# Reshaping a nanobody against a PNPOx-like N-terminal domain

The target is the pyridoxamine 5'-phosphate oxidase N-terminal domain-containing protein from Bacteria. Everything said below about structure and binding was computed: each effect reflects how a structure prediction model scored the interface, and no experiment has confirmed any of it. Residues are numbered sequentially along each chain.

Target sequence: MAPGWAWIEKELWCATYEATDKVAQLRKVPYAEYCFCNKDGLHVRIAGGCTISSDNADKLRLYEANAGLKDHIDDPALPEYVVIRLKPESIRLMNPPDLAYQNIKPE

Starting nanobody, the first reference: QVQLVESGGGLVQPRGSLRLSCAASGFIMEFIVVSWYRQAPGKEREMVSTILLIGDNTNYSDSVKGRFTISRDNAKNTVYLHMNSLKPEDTAVYYCNAFSPESEPWGQGTQVTVSS

Modelled complex:
């Protein structure tokens, strides 16, 4: 499943389903690290504390910010749709040809 | 699918300046990073500059540090590359790339030529 995400108010917001192992794990330990890599070797790691929101305003806001979500979610008010809100505490960026991560302080 | 269109390239004299634009057909904030790459004839494509779209954090290759500045205008869904103190070695086709887990579009490229 392609992730539905967006930058909203300096946080990384991601659409997911309430009944998933990821949500259950985050409700126990509300911390995650996302790793994004492209085919040219760019690596971005974003880590921080998470909250899980079922607020319809948050759900609608993400739904409008990520046009691709409309292909997966017909109604943003569906109760199984929830939003993971990650506040970045650590961002690490590696850009080829430099093979070392650069630490970037979140604002 | 979001499309990227570069513009602003051209012929410029050494020590001159250009501003490249990378305009997105959709919301630029659907992406994690936007990068400028360049490819000179007979060379491998190389990263020039990257902007992380949260917090406006930027990175530059050593060859352009202090001369180039990447920036963005979210209202216009556009990322810029401000190029100053241009050298003949900067002659290349410049490409805009955006990256997200969902897609990684590339622009068509814009030619920058710095006369020798």
């Amino acid at each position: 499943m392609a992730p539905g995400w967006a930058w909203i108010e300096k946080e990384l917001w991601c659409a997911t389903y309430e009944a998933t192992d990821k949500v259950a794990q985050l409700r126990k330990v509300p911390y995650a690290e996302y790793c994004f890599c492209n085919k040219d070797g760019l690596h971005v790691r974003i880590a921080g504390g998470c909250t899980i929101s079922s607020d319809n305003a948050d759900k609608l806001r993400l739904y409008e910010a990520n046009a691709g979500l409309k292909d997966h979610i017909d109604d943003p008010a569906l109760p199984e749709y929830v939003v993971i809100r990650l506040k970045p505490e650590s961002i690490r960026l590696m850009n080829p040809p430099d093979l070392a991560y650069q630490n970037i302080k979140p604002e | 699918q979001v499309q990227l269109v570069e513009s602003g390239g051209g012929l410029v004299q050494p020590r001159g300046s250009l501003r490249l634009s990378c305009a997105a057909s959709g919301f630029i904030m659907e992406f994690i990073v936007v990068s400028w790459y360049r490819q000179a004839p007979g060379k491998e494509r190389e990263m020039v500059s990257t902007i992380l779209l949260i917090g406006d954090n930027t990175n530059y290759s050593d060859s352009v540090k202090g001369r180039f500045t990447i920036s963005r205008d979210n209202a216009k869904n556009t990322v810029y590359l401000h190029m100053n103190s241009l050298k003949p070695e900067d002659t290349a086709v410049y490409y805009c790339n955006a990256f997200s887990p969902e897609s990684e579009p590339w622009g068509q490229g814009t030619q920058v030529t710095v006369s020798s």

## CDR2 and CDR1 against the strands

The first step was Leu52→Tyr, in CDR2. The predicted grip of the Tyr52 variant on the target loosened greatly, so the starting design remained the reference. Leu52 had packed on the target's Ile91. With tyrosine there, the model could not settle on a reliable placement, so no new contacts can be read. A plausible reason is that the larger, partly polar side chain suited this greasy spot less well than leucine.

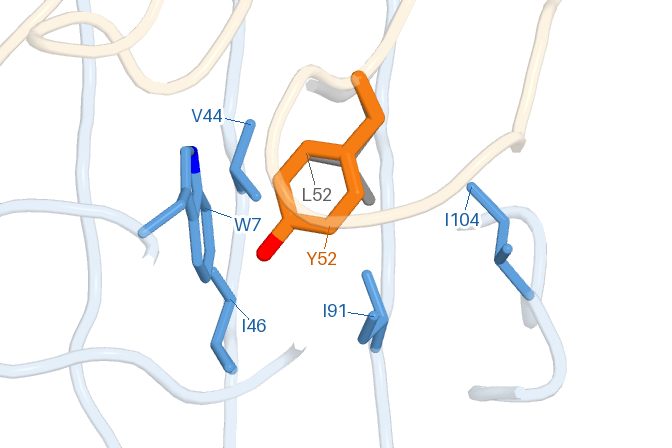
Leu52→Tyr laid onto the earlier design's pose, with target residues Trp7, Val44, Ile46, Ile91 and Ile104; the old side chain is gray, the new one orange and the target blue. In every panel, a dashed line is a polar contact in that particular model; the description keeps to bonds found in a majority of the models.

The next substitution was Ile32→Trp, in CDR1. Predicted binding strength for this variant was lower than for the reference, which stayed in place. Ile32 had sat among four target residues, Trp5, Trp7, Phe36 and Val44, all offering greasy surface. The model gave no dependable position for Trp32. Its contacts are therefore unknown, but sheer bulk is a likely problem where a mid-sized side chain already had neighbors on several sides.

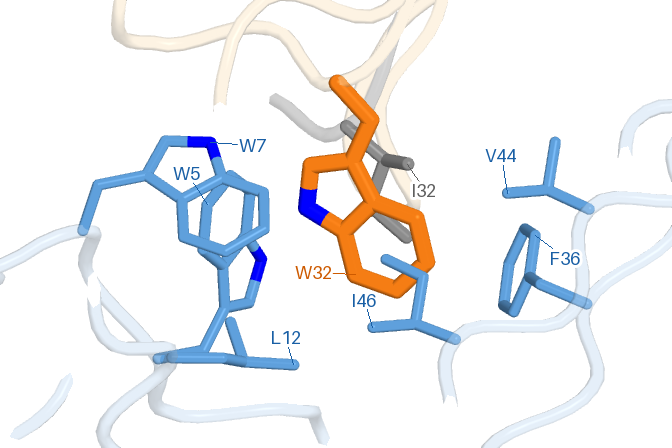
Ile32→Trp, with target residues Trp5, Trp7, Leu12, Phe36, Val44 and Ile46.

The same position was then changed by Ile32→Leu. After this substitution the binder was predicted to hold on to the target about as tightly as the reference did, and the reference was kept. Leu32 still packed on the target's Trp5 and Phe36 but no longer on Trp7 or Val44. Elsewhere, the binder's Ile54 lost its contacts with Glu11 and Pro88. Leucine is as greasy as isoleucine and similar in size, which may be why these losses cost so little.

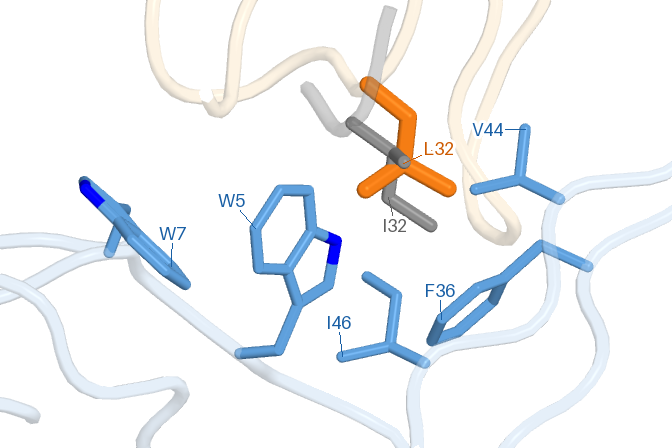
Ile32→Leu, with target residues Trp5, Trp7, Phe36, Val44 and Ile46.

## The CDR3 loop

Attention moved to CDR3 with Phe99→Arg. The predicted grip of the Arg99 variant loosened, and the reference did not change. Phe99 had packed on the target's Phe36, Cys37 and Asn38. No trustworthy placement emerged for the arginine, so its new surroundings cannot be described. Putting a positive charge where an aromatic ring had rested against Phe36 and Cys37 probably cost more than it returned.

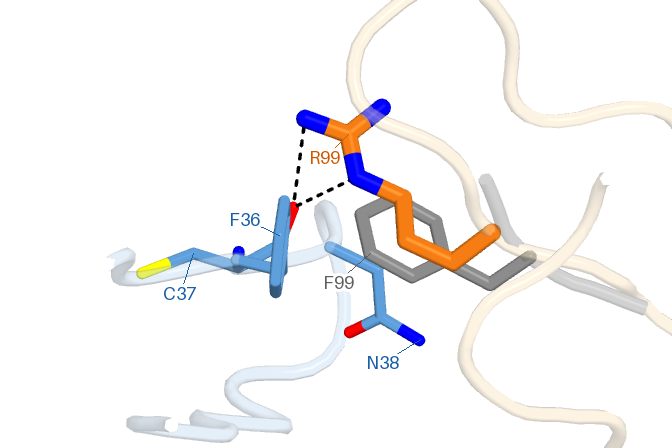
Phe99→Arg, with target residues Phe36, Cys37 and Asn38.

Two residues along, the substitution was Pro101→Ile. Its binding strength was predicted to be lower than that of the reference, which again stayed. Pro101 had packed on the target's Trp5 and Phe36. The model was unsure where Ile101 would lie, so there is no contact to blame. Isoleucine is just as greasy, which suggests that proline's rigid ring may matter here in holding the loop's shape.

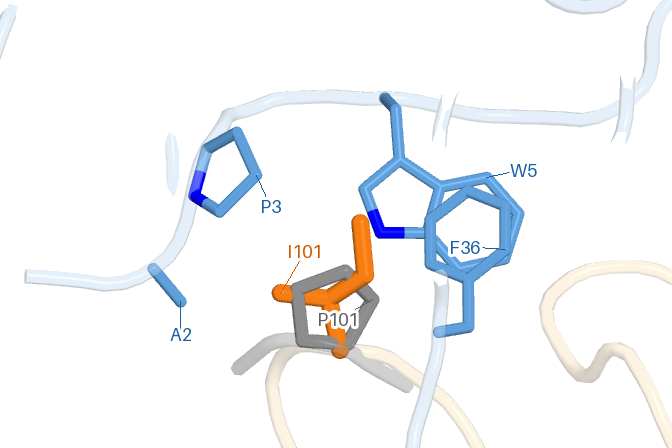
Pro101→Ile, with target residues Ala2, Pro3, Trp5 and Phe36.

Position 99 came up again, this time as Phe99→Ser. After the substitution, the predicted hold on the target was about as tight as the reference's, and the reference was retained. Ser99 kept a contact with Phe36 but lost those with Cys37 and Asn38. The binder's Glu104 also gave up its hydrogen bond to Asn38, though it no longer sat near the like-charged Asp40 of the target. Relief from that repulsion may have offset some of the lost packing.

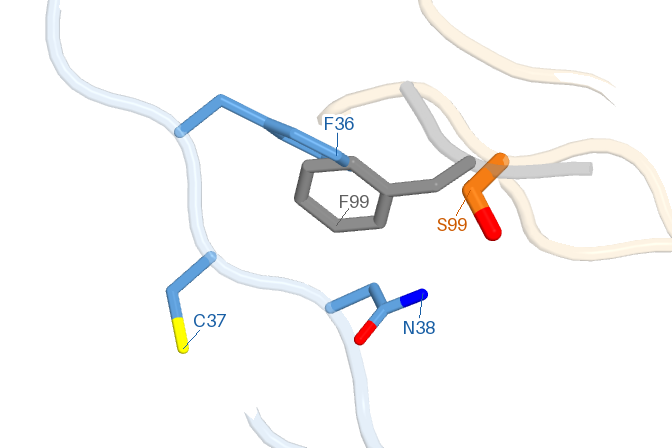
Phe99→Ser, with target residues Phe36, Cys37 and Asn38.

A third substitution at this position was Phe99→Leu. The predicted grip of the Leu99 variant tightened, and it became the new reference. Leu99 packed on the same three target residues as phenylalanine had: Phe36, Cys37 and Asn38. Around it, the binder's Val33 now packed on Val44, while Tyr37 hydrogen-bonded to Asn38 and packed on Asp40. In exchange, Ile32 lost Trp5, and Ile54 lost Glu11 and Pro88. Leucine remains greasy but is smaller than phenylalanine, which may have let neighboring residues settle closer.

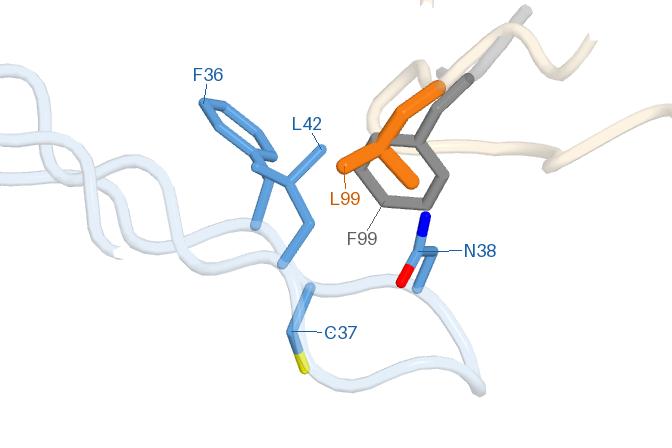
Phe99→Leu, with target residues Phe36, Cys37, Asn38 and Leu42.

Next came Glu102→Asp, near the far end of the loop. Predicted binding strength was level with that of the reference, so Glu102 was kept. In the reference, Glu102 packed on the target's Pro3, and its side chain hydrogen-bonded to the backbone of Gly4. Asp102 only grazed Pro3, and the bond to Gly4 was gone. Aspartate carries the same charge on a shorter side chain, which fits the lost reach. The contacts do not explain why that loss had so little effect.

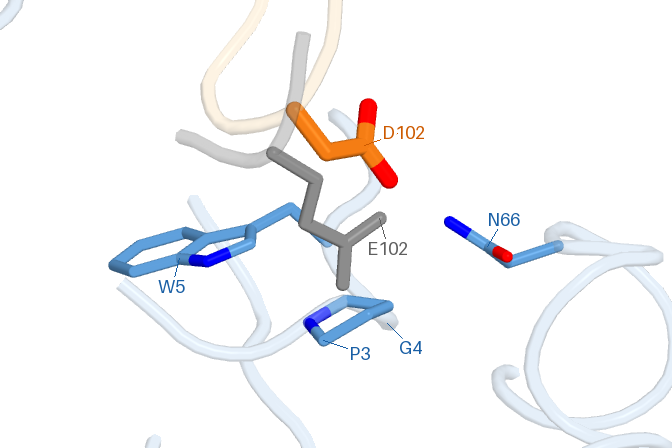
Glu102→Asp, with target residues Pro3, Gly4, Trp5 and Asn66.

## The CDR2 turn and the base of CDR3

Back in CDR2, the substitution was Leu53→Pro. With it, the binder was predicted to hold on to the target far more loosely than the reference did, and it was not carried forward. Leu53 had made only slight contact with the target's Trp7, so little direct packing was at stake. Pro53 received no reliable placement. The likelier trouble lies within the binder, since proline restricts the backbone and cannot donate a backbone hydrogen bond.

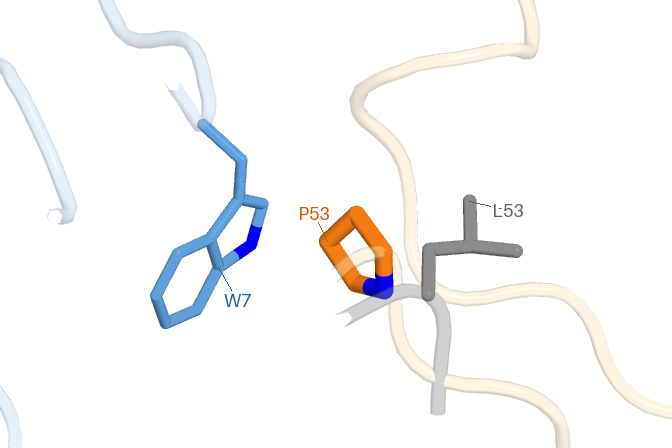
Leu53→Pro, with target residue Trp7.

At the start of CDR3, Asn97→Leu was tried. The predicted grip loosened, leaving the reference as it was. Asn97 had hydrogen-bonded to the target's Asn38, one amide side chain facing another. The model could not place Leu97 with confidence, but leucine's side chain cannot form hydrogen bonds, so losing that polar pairing is a reasonable explanation.

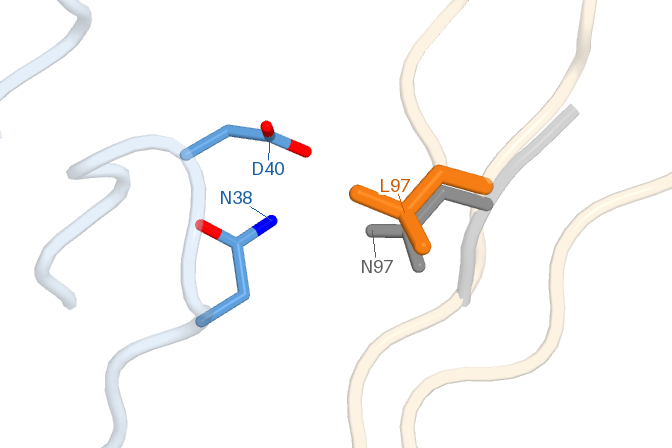
Asn97→Leu, with target residues Asn38 and Asp40.

## The CDR1 tip and the edge of CDR2

The following step, Phe31→Val, was in CDR1. Binding strength was predicted to match the reference, which stayed. Position 31 touched the target through its backbone, hydrogen-bonded to Trp7, and Val31 kept that bond. Nearby contacts shuffled: Phe27 gained Gly68, Glu30 gained Trp5, and Val33 exchanged Val44 for Leu42, while Thr50 lost its hydrogen bond to Asn95 and Ile54 lost Lys10. Since the backbone made the lasting contact, the side chain's identity may matter little here.

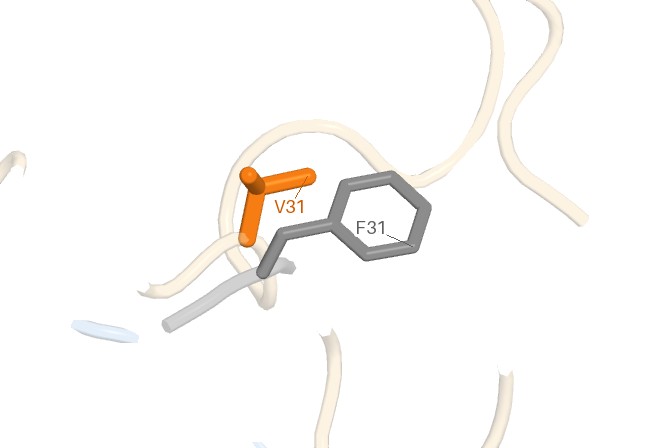
Phe31→Val in close-up; no target residue is close enough to be drawn.

In CDR2, the substitution was Asn57→Gly. The binder was now predicted to hold on to the target much more tightly than the reference did, and Gly57 was carried forward. Asn57 had packed on the target's Ile104, which glycine scarcely reached. The backbone of the neighboring Thr58 gained a hydrogen bond to Gln102. Against that, Val33 lost Val44, Asn97 lost its hydrogen bond to Asn38, Trp106 lost Asp40, and Glu104 again lay near the like-charged Asp40. Removing a polar side chain from beside greasy Ile104 may have helped, but the listed contacts do not account for so large a gain.

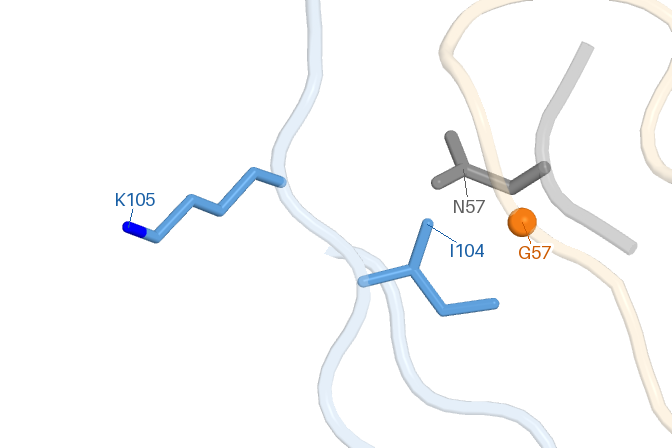
Asn57→Gly, with target residues Ile104 and Lys105.

## Position 99 and the CDR1 tip again

With Leu99 in the reference, the next substitution was Leu99→Glu. The predicted grip loosened, and leucine was kept. This result came despite new polar contacts: Glu99 hydrogen-bonded to the target's Asn38 and formed a salt bridge with Lys39, while still packing on Phe36 and Asn38. Glu104 also bridged to Lys39, and Tyr37 and Asn59 gained contacts with Asp40 and Asn95. The losses were Leu99's packing on Cys37, Ile32's on Leu12, Met47's on Asn95, and Arg45's salt bridge with Asp40. Placing a charge against Phe36 probably carried a cost that the new bonds did not repay.

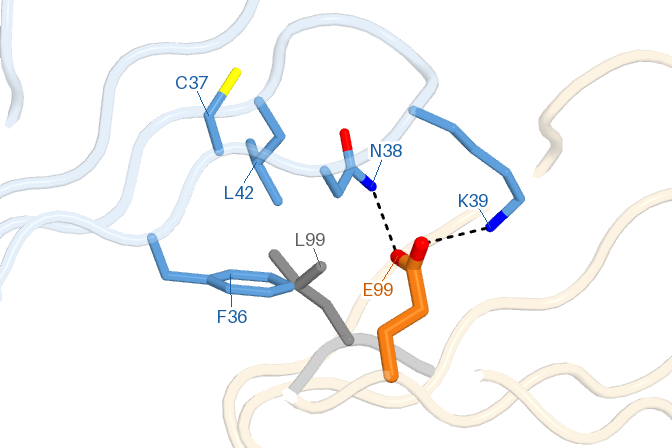
Leu99→Glu, with target residues Phe36, Cys37, Asn38, Lys39 and Leu42.

Phe31→Trp revisited the CDR1 tip. Its predicted binding strength was level with the reference's, so phenylalanine stayed. As with valine, the backbone hydrogen bond to the target's Trp7 survived. Met29 moved from Trp7 to Ala65, Ile32 from Leu12 to Ile46, and Glu30 exchanged its bond to the backbone of Ala67 for packing on Trp5. A smaller and a larger side chain had now both left the prediction about even, in keeping with a position that works mainly through its backbone.

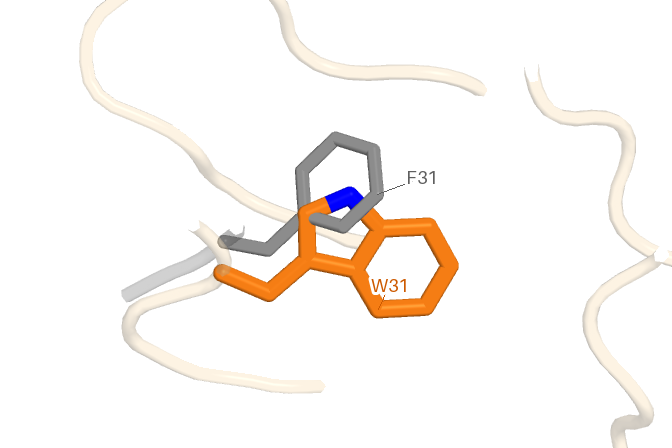
Phe31→Trp in close-up; no target residue is close enough to be drawn.

## CDR2 and CDR3 revisited

Position 52 returned with Leu52→Arg. After it, the binder was expected to hold on to the target far more loosely than the reference did, and the substitution was dropped. In this reference, Leu52 packed on the target's Ile104. Arg52 could not be placed reliably. A positive charge among greasy residues is a probable cause, in line with the earlier result for the partly polar tyrosine.

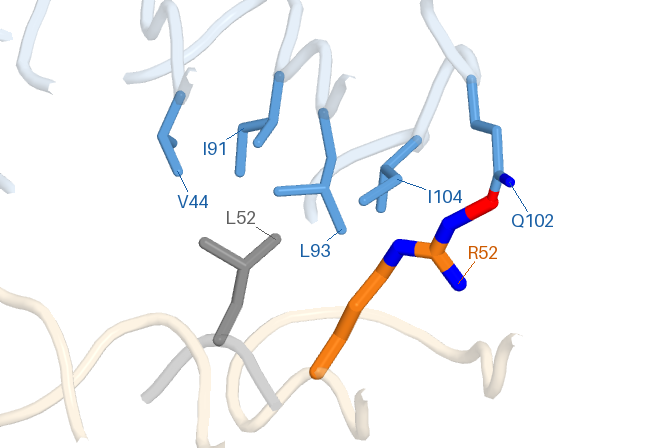
Leu52→Arg, with target residues Val44, Ile91, Leu93, Gln102 and Ile104.

Asn97→Ser followed at the base of CDR3. The predicted grip loosened, and Asn97 was retained. In this reference, Asn97 was only just in touch with the target's Asn38, and Ser97 made no lasting contact at all. Glu104 did gain a hydrogen bond to Asn38. Serine is polar but shorter, so reduced reach may have contributed, although such a faint starting contact hardly explains the result.

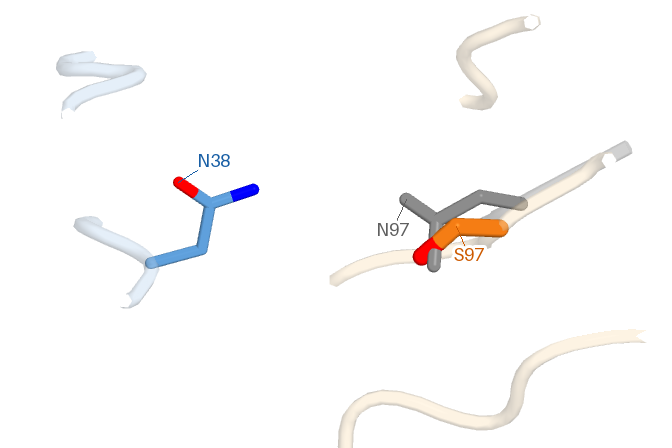
Asn97→Ser, with target residue Asn38.

Position 99 was then changed by Leu99→Ile. Predicted binding strength was lower than for the reference, so leucine remained. Ile99 kept all the target contacts of Leu99, with Phe36, Cys37 and Asn38, and added Leu42. Ile32, Val33 and Thr50 also gained packing, on Ile46, Val44 and Leu93. In CDR1, however, Phe27 lost Ala65, and Met29 lost both its packing on Trp7 and their backbone-to-backbone hydrogen bond. Isoleucine matches leucine in size and greasiness but branches differently, so side-chain shape may be what counted.

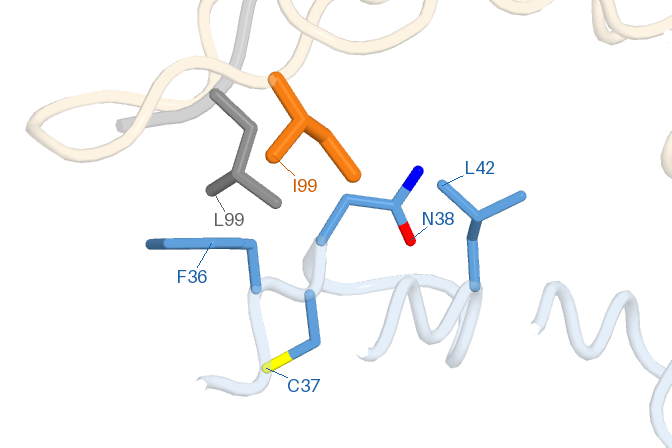
Leu99→Ile, with target residues Phe36, Cys37, Asn38 and Leu42.

## The polar rim of CDR1

At position 30, the substitution was Glu30→Arg. The binder was predicted to hold on to the target more tightly than the reference did, and Arg30 was carried forward. Glu30's side chain had hydrogen-bonded to the backbone of the target's Ala67. Arg30 instead hydrogen-bonded to the side chain of Asn66 and packed on it. Ile32's backbone gained a hydrogen bond to Trp7, and Glu102 gained one to the backbone of Trp5, while Ile32 lost Val44. Arginine's long side chain, able to pack and hydrogen-bond at once, may suit this polar edge.

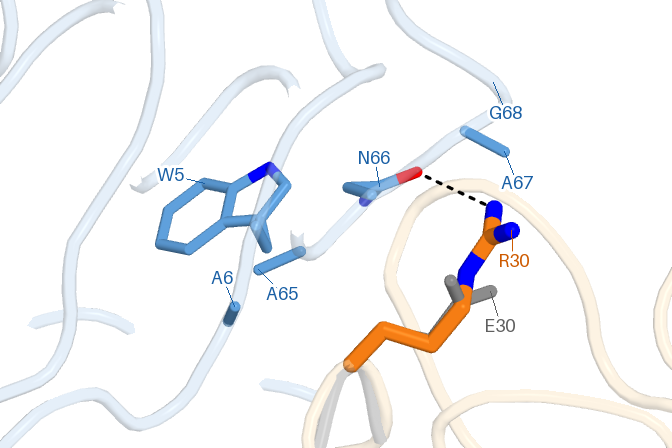
Glu30→Arg, with target residues Trp5, Ala6, Ala65, Asn66, Ala67 and Gly68.

## The resulting interface

That variant was the best of the run, predicted to bind far more strongly than the starting design. It combines Phe99→Leu, Asn57→Gly and Glu30→Arg, each of which improved the prediction when added alone to the reference of its time.

Final nanobody: QVQLVESGGGLVQPRGSLRLSCAASGFIMRFIVVSWYRQAPGKEREMVSTILLIGDGTNYSDSVKGRFTISRDNAKNTVYLHMNSLKPEDTAVYYCNALSPESEPWGQGTQVTVSS

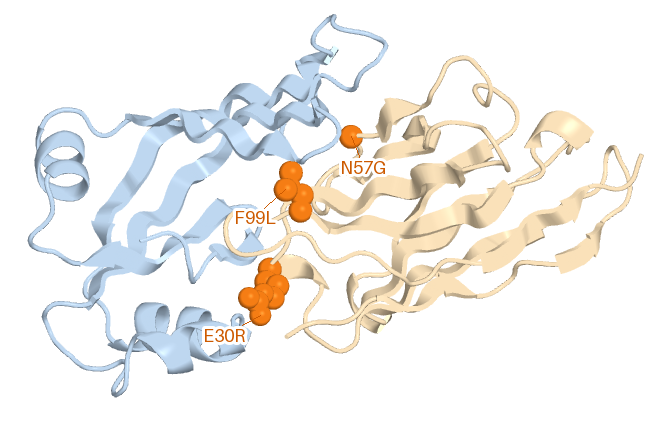
The whole final complex, with the target in pale blue, the binder in pale orange and the side chains that differ from the start as orange spheres.

## What this target wants from a binder

The predictions favor a greasy center with selective polar contacts around it. At position 99, facing the target's Phe36, Cys37 and Asn38, they favor leucine. Phenylalanine served less well, serine about matched phenylalanine, and arginine, glutamate and isoleucine each fell short of the reference they were tested against. Charge is best avoided here, and greasiness alone is not enough.

Position 52, near Ile91 and Ile104, favors leucine over tyrosine or arginine. Position 32, among Trp7, Leu12 and Phe36, accepts isoleucine or leucine but not tryptophan. Pro101, against Trp5 and Phe36, is worth keeping over isoleucine, and proline is best avoided at position 53.

Polar side chains pay off in particular places. Position 30 favors an arginine that can reach Asn66. Position 97 favors asparagine over leucine or serine, though its contact with Asn38 came and went. At position 102, glutamate reaches Gly4, Trp5 and Asn66, yet aspartate was predicted to do about as well.

Position 31 tolerated phenylalanine, valine and tryptophan, probably because its backbone does the work. Position 57 favors glycine over asparagine beside Ile104, the largest single gain, though its cause remains unclear. New contacts alone were a poor guide: both glutamate and isoleucine at position 99 gained some and were still predicted to bind less well.